A tyrosine on the N-terminal helix of a bacterial isoprenyl transferase, its ring flanked by leucines and its hydroxyl available for hydrogen bonding, marked the site for this 63-residue, three-helix minibinder. All structures and binding outcomes here were computed, and none was measured.

Target sequence: MLIKRLLYYSYEKLLERGVKKNKMPTHLGLILDGNRRYAKEMGYDDLTIGHKLGAKKLDDVLQWCNDLDIKIITIWVFSTENIQRNKEEVEALLNVIQEKIVELTKSPVIKKNGFKIKALGKMDALPDSLKSVIKNAEASTKNNTKHILNIAIGYGGREEIVEAVRKVIREKRVDSIEELANSITTEDITSNLYTNGIPDPDLIIRTSGEIRLSGFLLWQSAYSEFYFCDALWPVFRKIDFFRAIRSYQHRNRRFGR

Starting binder: MSDDYPDDSPDELEEVLEFLRAEFFARGDEEYIRDFLEDIRKKYPDITPEDIEALADFFRSLR

Co-folded model of the target and the binder:
């Protein structure tokens, strides 16, 4: 009971000291999964409570990233597949997202720790009120230099790649379809992604026990280390976070990175 | 609730204990232990002197 709590706190503290002595991922990706499942498991009548608790958890994780001096964090909040769901469910989720972005813009975590907010994804399908909140968040944080928080919203990795290819095709000046096909390079694709100018993620963490990326940063994650955590996002613990970082550090040392 | 999944893994507690053993075997002089216990006292200001000493003895036993 109490001694078990003290052992776990001791473990957490020493994990933190250990990870601080080793190289951090420069770019951390997060797939924040398990909000609805958590609400169901806890018996909440209103499943949006899970999304609100998950939004609160994000503040903790951003503070942990700041404490470890992790420069770039990319989170996935709304996929292109989410748009296909029930209209009322989509509106409720987008309202929670909108409220959280407003809160982040004013939050001590963002202001004090110098987070620049950037949105990634296809914006034209989003409600005008959400687009306005996003623009305000980007504008009010544009001069922050310590961290970048990328919010992937209206994002799907397969759709991102298709759009990049279309941009390449429209910009290339060649005489035949065969020449066009042979002229396309991996650099052409990379330079036309939403993440152009940002290094690829070093580590991607997904919560809720799903062992797949579901299209998150599909092109960019080709050489990322992956960590799949069983915890549902609202109850993702500091020890879970440090274990993910430690795992990355062990793999990086072993392979000379 | 956040720390209490429906099924705490025995492997997790074992991992915790193995980690603590390795840490205090390598670095466990009396000053290190006392400095660490002060951090715990700050986190848990209501901890009894008996519990803090039990934890101290546990860490000493790992050396």
């Amino acid at each position: 009971m109490l001694i078990k709590r003290l052992l776990y706190y001791s473990y957490e503290k020493l994990l933190e000291r250990g990870v601080k002595k080793n190289k951090m991922p420069t770019h951390l990706g997060l797939i924040l999964d398990g909000n609805r499942r958590y609400a169901k498991e806890m018996g909440y009548d209103d499943l949006t409570i899970g999304h609100k608790l998950g939004a609160k958890k994000l503040d903790d994780v951003l503070q942990w990233c700041n404490d470890l001096d992790i420069k770039i964090i990319t989170i996935w909040v709304f996929s292109t597949e989410n748009i296909q769901r029930n209209k009322e469910e989509v509106e409720a989720l987008l309202n929670v997202i909108q409220e959280k972005i407003v809160e982040l813009t004013k939050s001590p975590v963002i202001k004090k720790n110098g987070f620049k907010i950037k949105a990634l994804g296809k914006m034209d399908a989003l409600p005008d009120s959400l687009k306005s909140v996003i623009k305000n968040a980007e504008a009010s944080t544009k001069n922050n230099t310590k961290h970048i928080l990328n919010i992937a919203i209206g994002y799907g990795g397969r759709e991102e790649i298709v759009e990049a290819v279309r941009k390449v095709i429209r910009e290339k000046r060649v005489d035949s379809i065969e020449e066009l096909a042979n002229s396309i390079t991996t650099e052409d694709i990379t330079s036309n992604l939403y993440t152009n100018g940002i290094p690829d993620p070093d580590l991607i963490i997904r919560t809720s026990g799903e062992i797949r990326l579901s299209g998150f940063l599909l092109w960019q994650s080709a050489y990322s280390e992956f960590y799949f955590c069983d915890a549902l996002w609202p109850v993702f613990r500091k020890i879970d976070f440090f274990r993910a970082i430690r795992s990355y550090q062990h793999r990086n040392r072993r392979f000379g990175r | 609730m956040s720390d209490d999944y429906p099924d705490d893994s025995p492997d997790e507690l074992e991992e915790v204990l193995e980690f603590l053993r390795a840490e205090f075997f390598a670095r466990g002089d009396e000053e290190y232990i006392r400095d660490f216990l002060e951090d715990i006292r700050k986190k848990y200001p209501d901890i009894t002197p008996e519990d803090i000493e039990a934890l101290a003895d546990f860490f000493r036993s790992l050396r």

That tyrosine, target Y8, belonged to a largely greasy stretch running from L2 to L15, bordered by basic residues including K13, R17, R237, R243 and R246. Every swap below was in the binder, and each mutant was compared with the parent sequence, the best design up to that point.

The first mutant combined F19L and F59L. F19, in helix 1, had rested on target Y11, L14 and L15, while F59, in helix 3, grazed S10. It scored below the parent sequence. L19 kept the same partners, but L59 had no steady contact and binder F24 lost target L14. Smaller side chains may have filled the interface less well.

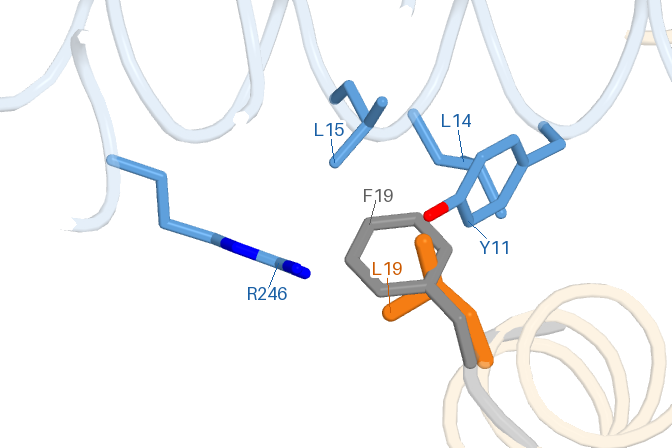
F19L near target Y11, L14, L15 and R246, with the old side chain gray, the new one orange and target residues blue. These views use one predicted model apiece and draw its polar contacts as dashes; some don't hold up in repeat predictions, and the text doesn't count them.

L17A came with D39R. Binder L17, in helix 1, had brushed target L7, and D39, in helix 2, had formed a salt bridge with target R17. This pair underperformed badly in silico. No reliable complex emerged. Arginine may have been repelled by the basic patch, or alanine may have hollowed the binder's core.

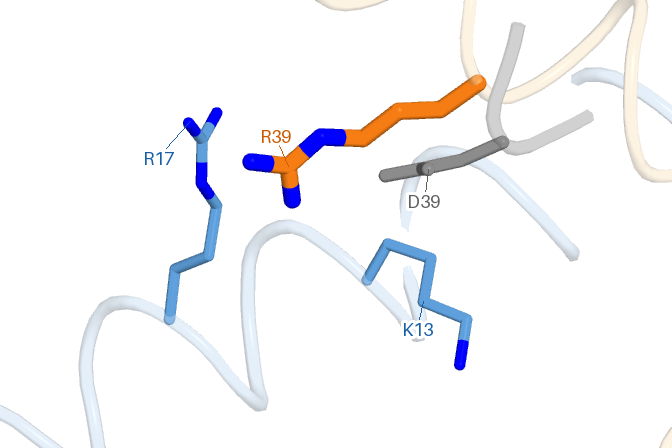
D39R with target K13 and R17.

E23M replaced a helix 1 glutamate lying against target L14. The mutant scored lower than the parent sequence. Methionine touched the same leucine and nothing new, so the contacts left the drop unexplained.

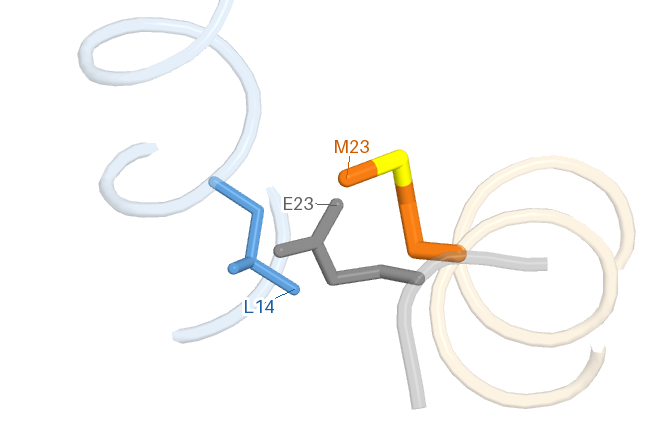
E23M beside target L14.

F19W and L20R altered neighbors in helix 1, the first covering target Y11, L14 and L15, the second L7 and S10. Together they scored far below the parent sequence. The binder's placement became uncertain, plausibly because a charge had entered a greasy contact, though the bulkier ring could also have interfered.

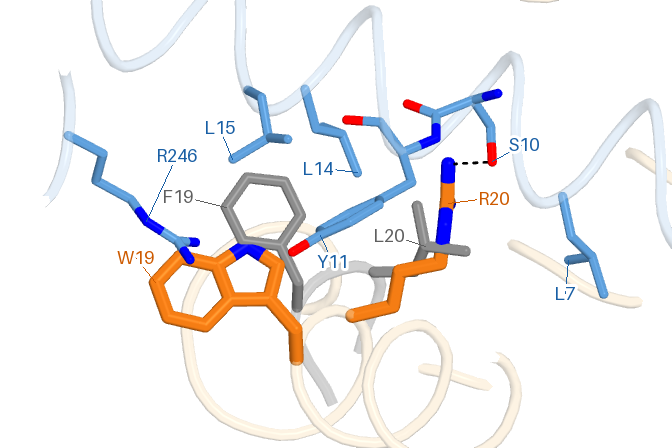
F19W and L20R among target L7, S10, Y11, L14, L15 and R246.

D39I, on its own, removed the aspartate paired with target R17. It outperformed the starting design in silico and became the parent sequence. Isoleucine leaned on target K13, suggesting that nonpolar contact with the lysine's carbon chain was worth more than an exposed salt bridge.

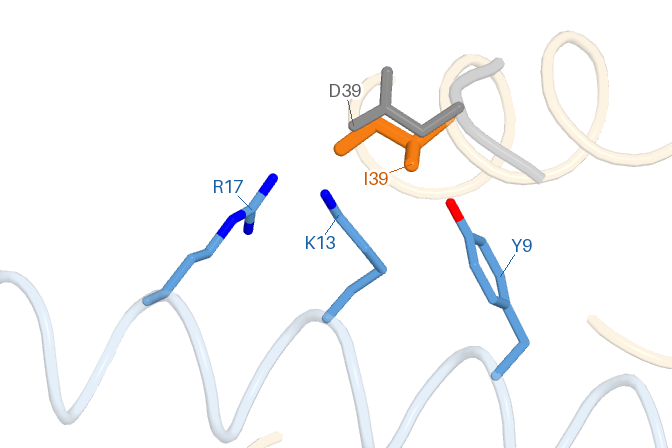
D39I with target Y9, K13 and R17.

V16A and L17M followed in helix 1, where V16 had sat against target Y8 and Y11 and L17 had skimmed L7. The result scored below the parent sequence. Alanine reached only Y11, and methionine still skimmed L7. Binder E12 also lost target Y8 and R237. New salt bridges from binder D7 and D8 apparently did not make up for uncovering the tyrosine.

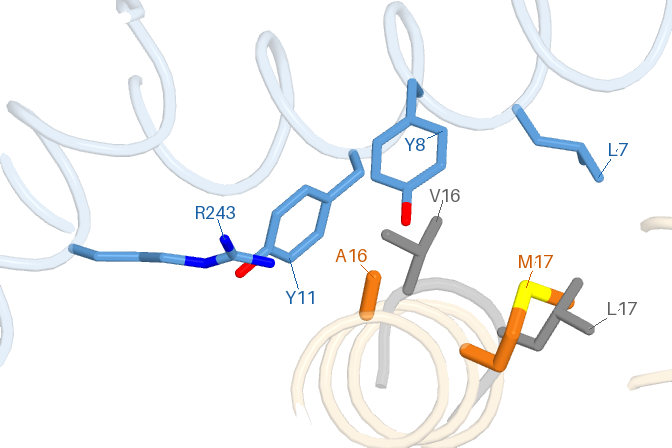
V16A and L17M near target L7, Y8, Y11 and R243.

D3E was paired with Y44I. D3, in the N-terminal loop, had no stable partner, while Y44, in the loop after helix 2, lay on target L6 and Y9. The mutant underperformed by a wide margin in silico. E3 stayed unengaged, I44 retained only Y9, and binder I39 left target K13. Either swap could have been responsible.

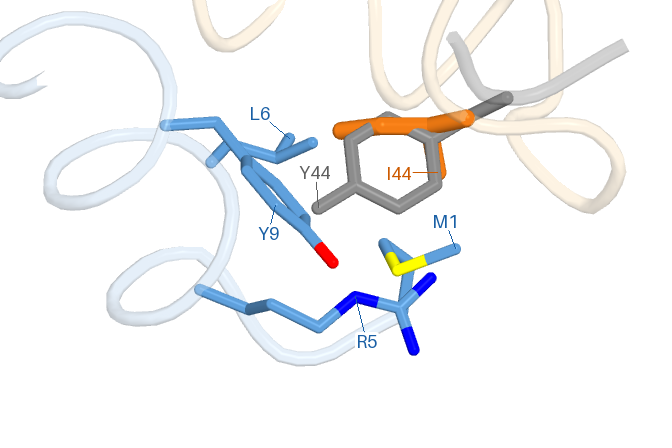
Y44I with target M1, R5, L6 and Y9.

D3E appeared again with E23R, changing the same free loop residue and the glutamate against target L14. These scored well below the parent sequence. R23 still met L14, E3 met nothing, and binder F36 lost target R17. Added positive charge near a basic surface was one possible cause, but the shared D3E could not be cleared.

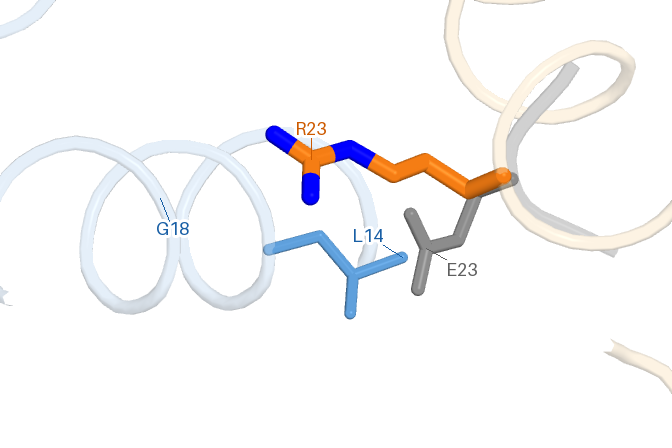
E23R near target L14 and G18.

G28V put a side chain at the end of helix 1, where glycine had made no lasting target contact. In silico, it underperformed severely. No dependable binding arrangement was predicted. Glycine often ends helices with backbone angles that valine resists, so the trouble may have lain in the binder's own fold.

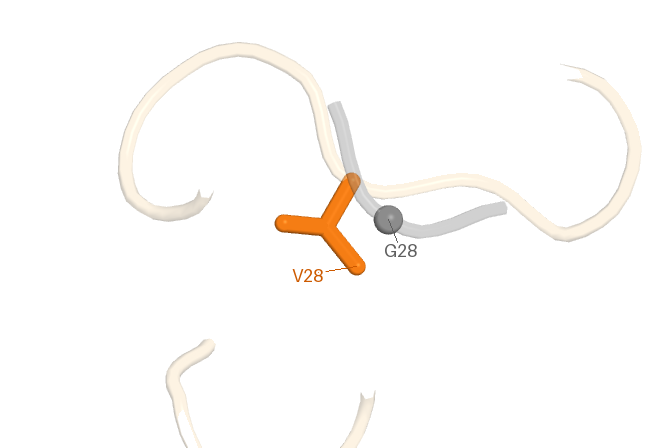
G28V, with no target residue close enough to be drawn.

E15M and K43M exchanged charges for methionines. E15, in helix 1, had hydrogen-bonded to target Y11 and paired with the nearby arginines, and K43, in helix 2, had rested on Y9. The mutant scored under the parent sequence. M15 lay against target R243 without polar bonds, M43 moved to K13, and binder I40 lost Y9. Either the missing polar bonds or the poorer cover of Y9 could have mattered.

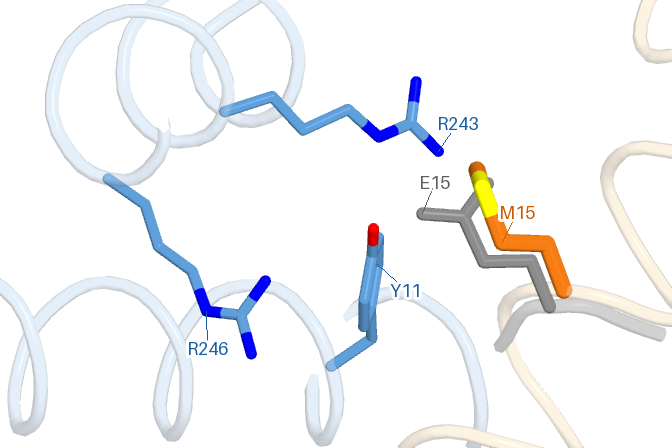
E15M with target Y11, R243 and R246.

Y5H, D8Y, V16M and F36Y came together. In the N-terminal loop, binder Y5 had grazed target D230 and D8 had paired with K4. V16 had touched target Y8 and Y11, and F36, in helix 2, had spanned S10, K13, L14 and R17. The combination scored far below the parent sequence. H5, the new tyrosine and M16 all contacted target Y8, while Y36 hydrogen-bonded to S10. However, binder E12 lost its hydrogen bond to target Y8 and L20 lost L7, so the added bulk may have displaced helix 1.

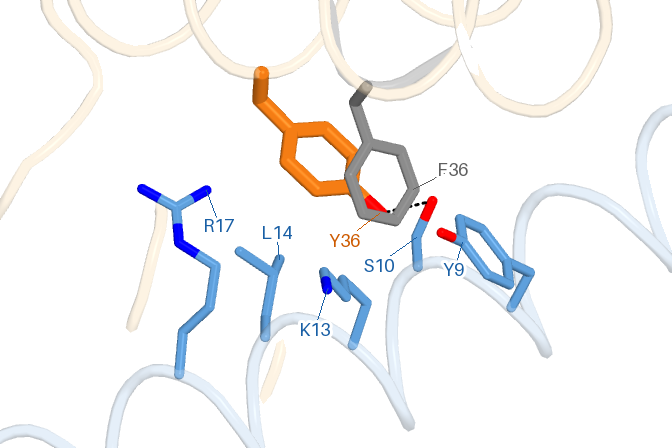
F36Y among target Y9, S10, K13, L14 and R17.

E12D and L13F changed the early part of helix 1. E12 had hydrogen-bonded to target Y8 and formed salt bridges with R237 and R243, close to the like-charged D240, while L13 only brushed Y8. This mutant scored above the parent sequence and replaced it. D12 kept those polar bonds without the close approach to D240, and F13 settled against target K4, L7 and Y8. Less repulsion and fuller packing were both plausible contributors, although binder F36 lost target R17.

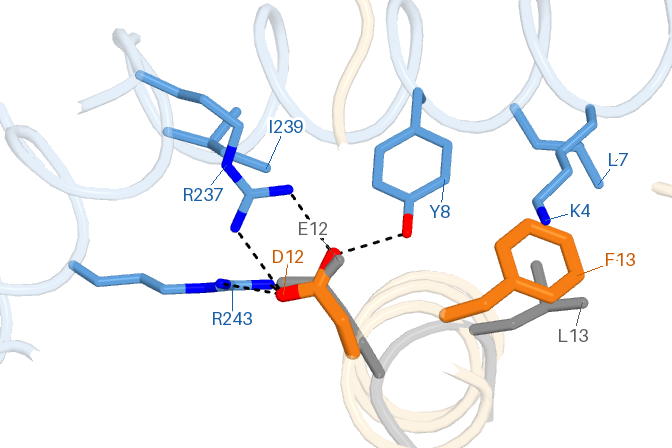
E12D and L13F with target K4, L7, Y8, R237, I239 and R243.

E15Q, I39V, K43G and F58I spanned all three helices. The old residues had engaged target Y11 and R246, K13, Y9, and L7, respectively. The set outperformed the parent sequence in silico and was carried forward. Q15 hydrogen-bonded to target R243, V39 grazed R17, the G43 backbone bonded to Y9, and I58 met I3. Binder I40 and F59 also gained target S10, and L55 gained L7. Smaller side chains may have let helices 2 and 3 sit closer, but no swap could be credited individually.

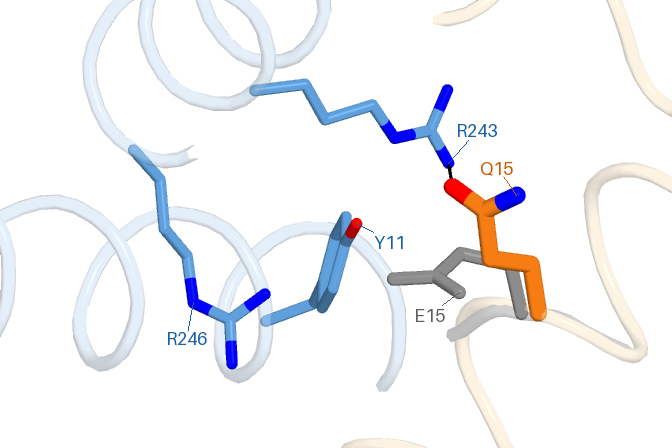
E15Q near target Y11, R243 and R246.

Y44I was then tested alone, on a tyrosine now covering target L2, L6 and Y9. It scored about level with the parent sequence, which was retained. I44 held only Y9 and the G43 hydrogen bond disappeared, while binder D51 picked up target L6. The ring seemed dispensable here, pointing to D3E or the different background as the source of the earlier drop.

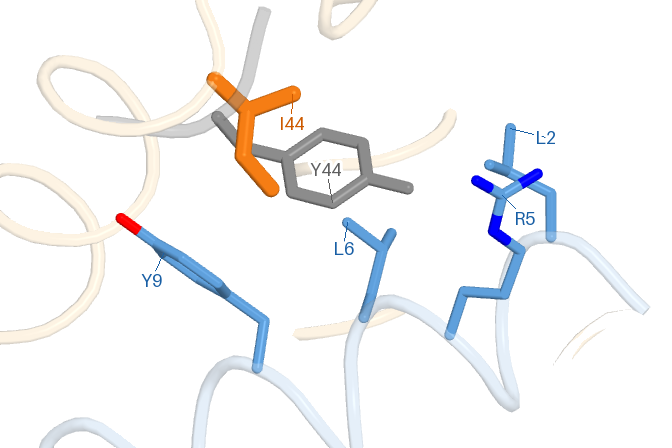
Y44I with target L2, R5, L6 and Y9.

G28V returned alongside I40V. The glycine still had no target partner, and I40, in helix 2, lay on target Y9 and S10. The pair underperformed in silico. This time the complex held, with V28 off the interface and V40 touching only Y9. Strain at the end of helix 1 was again a possible cause.

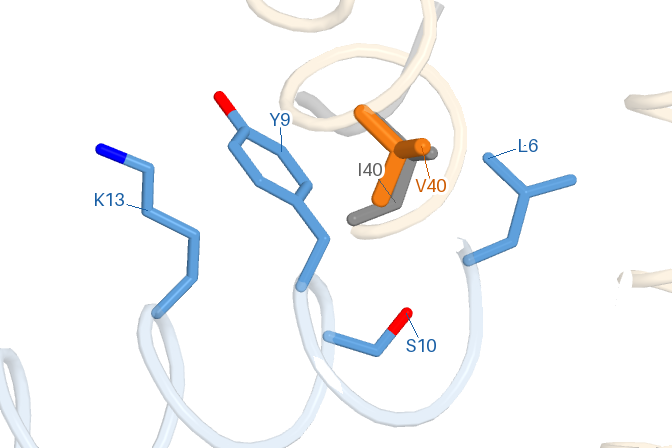
I40V near target L6, Y9, S10 and K13.

D3S and F59Y changed the unengaged loop aspartate and the helix 3 ring resting on target S10. The mutant scored much like the parent sequence and was not kept. S3 stayed free, Y59 added a hydrogen bond to S10, and binder L20 gained target Y11 as L55 lost I3. These changes may have offset one another.

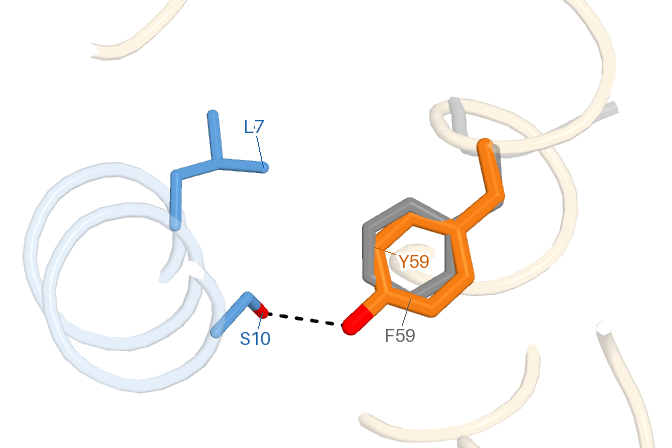
F59Y beside target L7 and S10.

I40V by itself trimmed the side chain on target Y9 and S10. It scored neither clearly above nor below the parent sequence, which stayed. Valine again lost S10, apparently at little cost, implicating G28V in the paired mutant's decline.

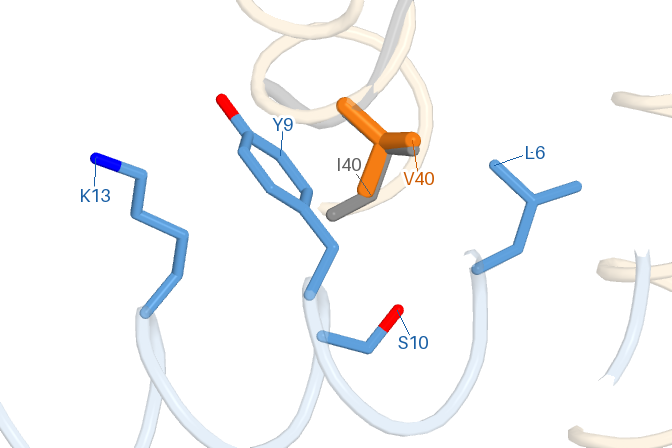
I40V alone, with target L6, Y9, S10 and K13.

The best design carried E12D, L13F, E15Q, D39V (by way of isoleucine), K43G and F58I. It scored far above the starting binder, with a confidently predicted interface.

Final binder: MSDDYPDDSPDDFEQVLEFLRAEFFARGDEEYIRDFLEVIRKGYPDITPEDIEALADIFRSLR

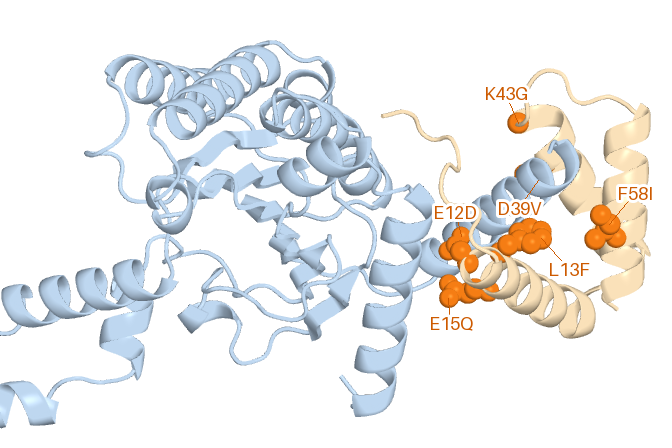
The final complex, with the target pale blue, the binder pale orange and side chains that differ from the start as orange spheres.

The predictions favored nonpolar cover along the target's N-terminal helix: binder F13 and V16 around target Y8, F19 on Y11, L14 and L15, L20 on L7, and F36 on S10, K13 and L14. Binder L55 and I58 covered the I3 end. At the basic edge, they favored a short acid at binder position 12, bonding to target Y8, R237 and R243, and accommodated glutamine at 15. Position 39 suited a branched nonpolar residue, and 43 accepted glycine, while 40 and 44 tolerated smaller side chains in the final background.

The predictions argued against replacing binder G28 with valine or E23 with methionine. Less conclusively, since the swaps came in groups, they disfavored arginine at 20, 23 or 39, glutamate at 3, resizing V16 or F19, and added bulk that cost the hydrogen bond to target Y8.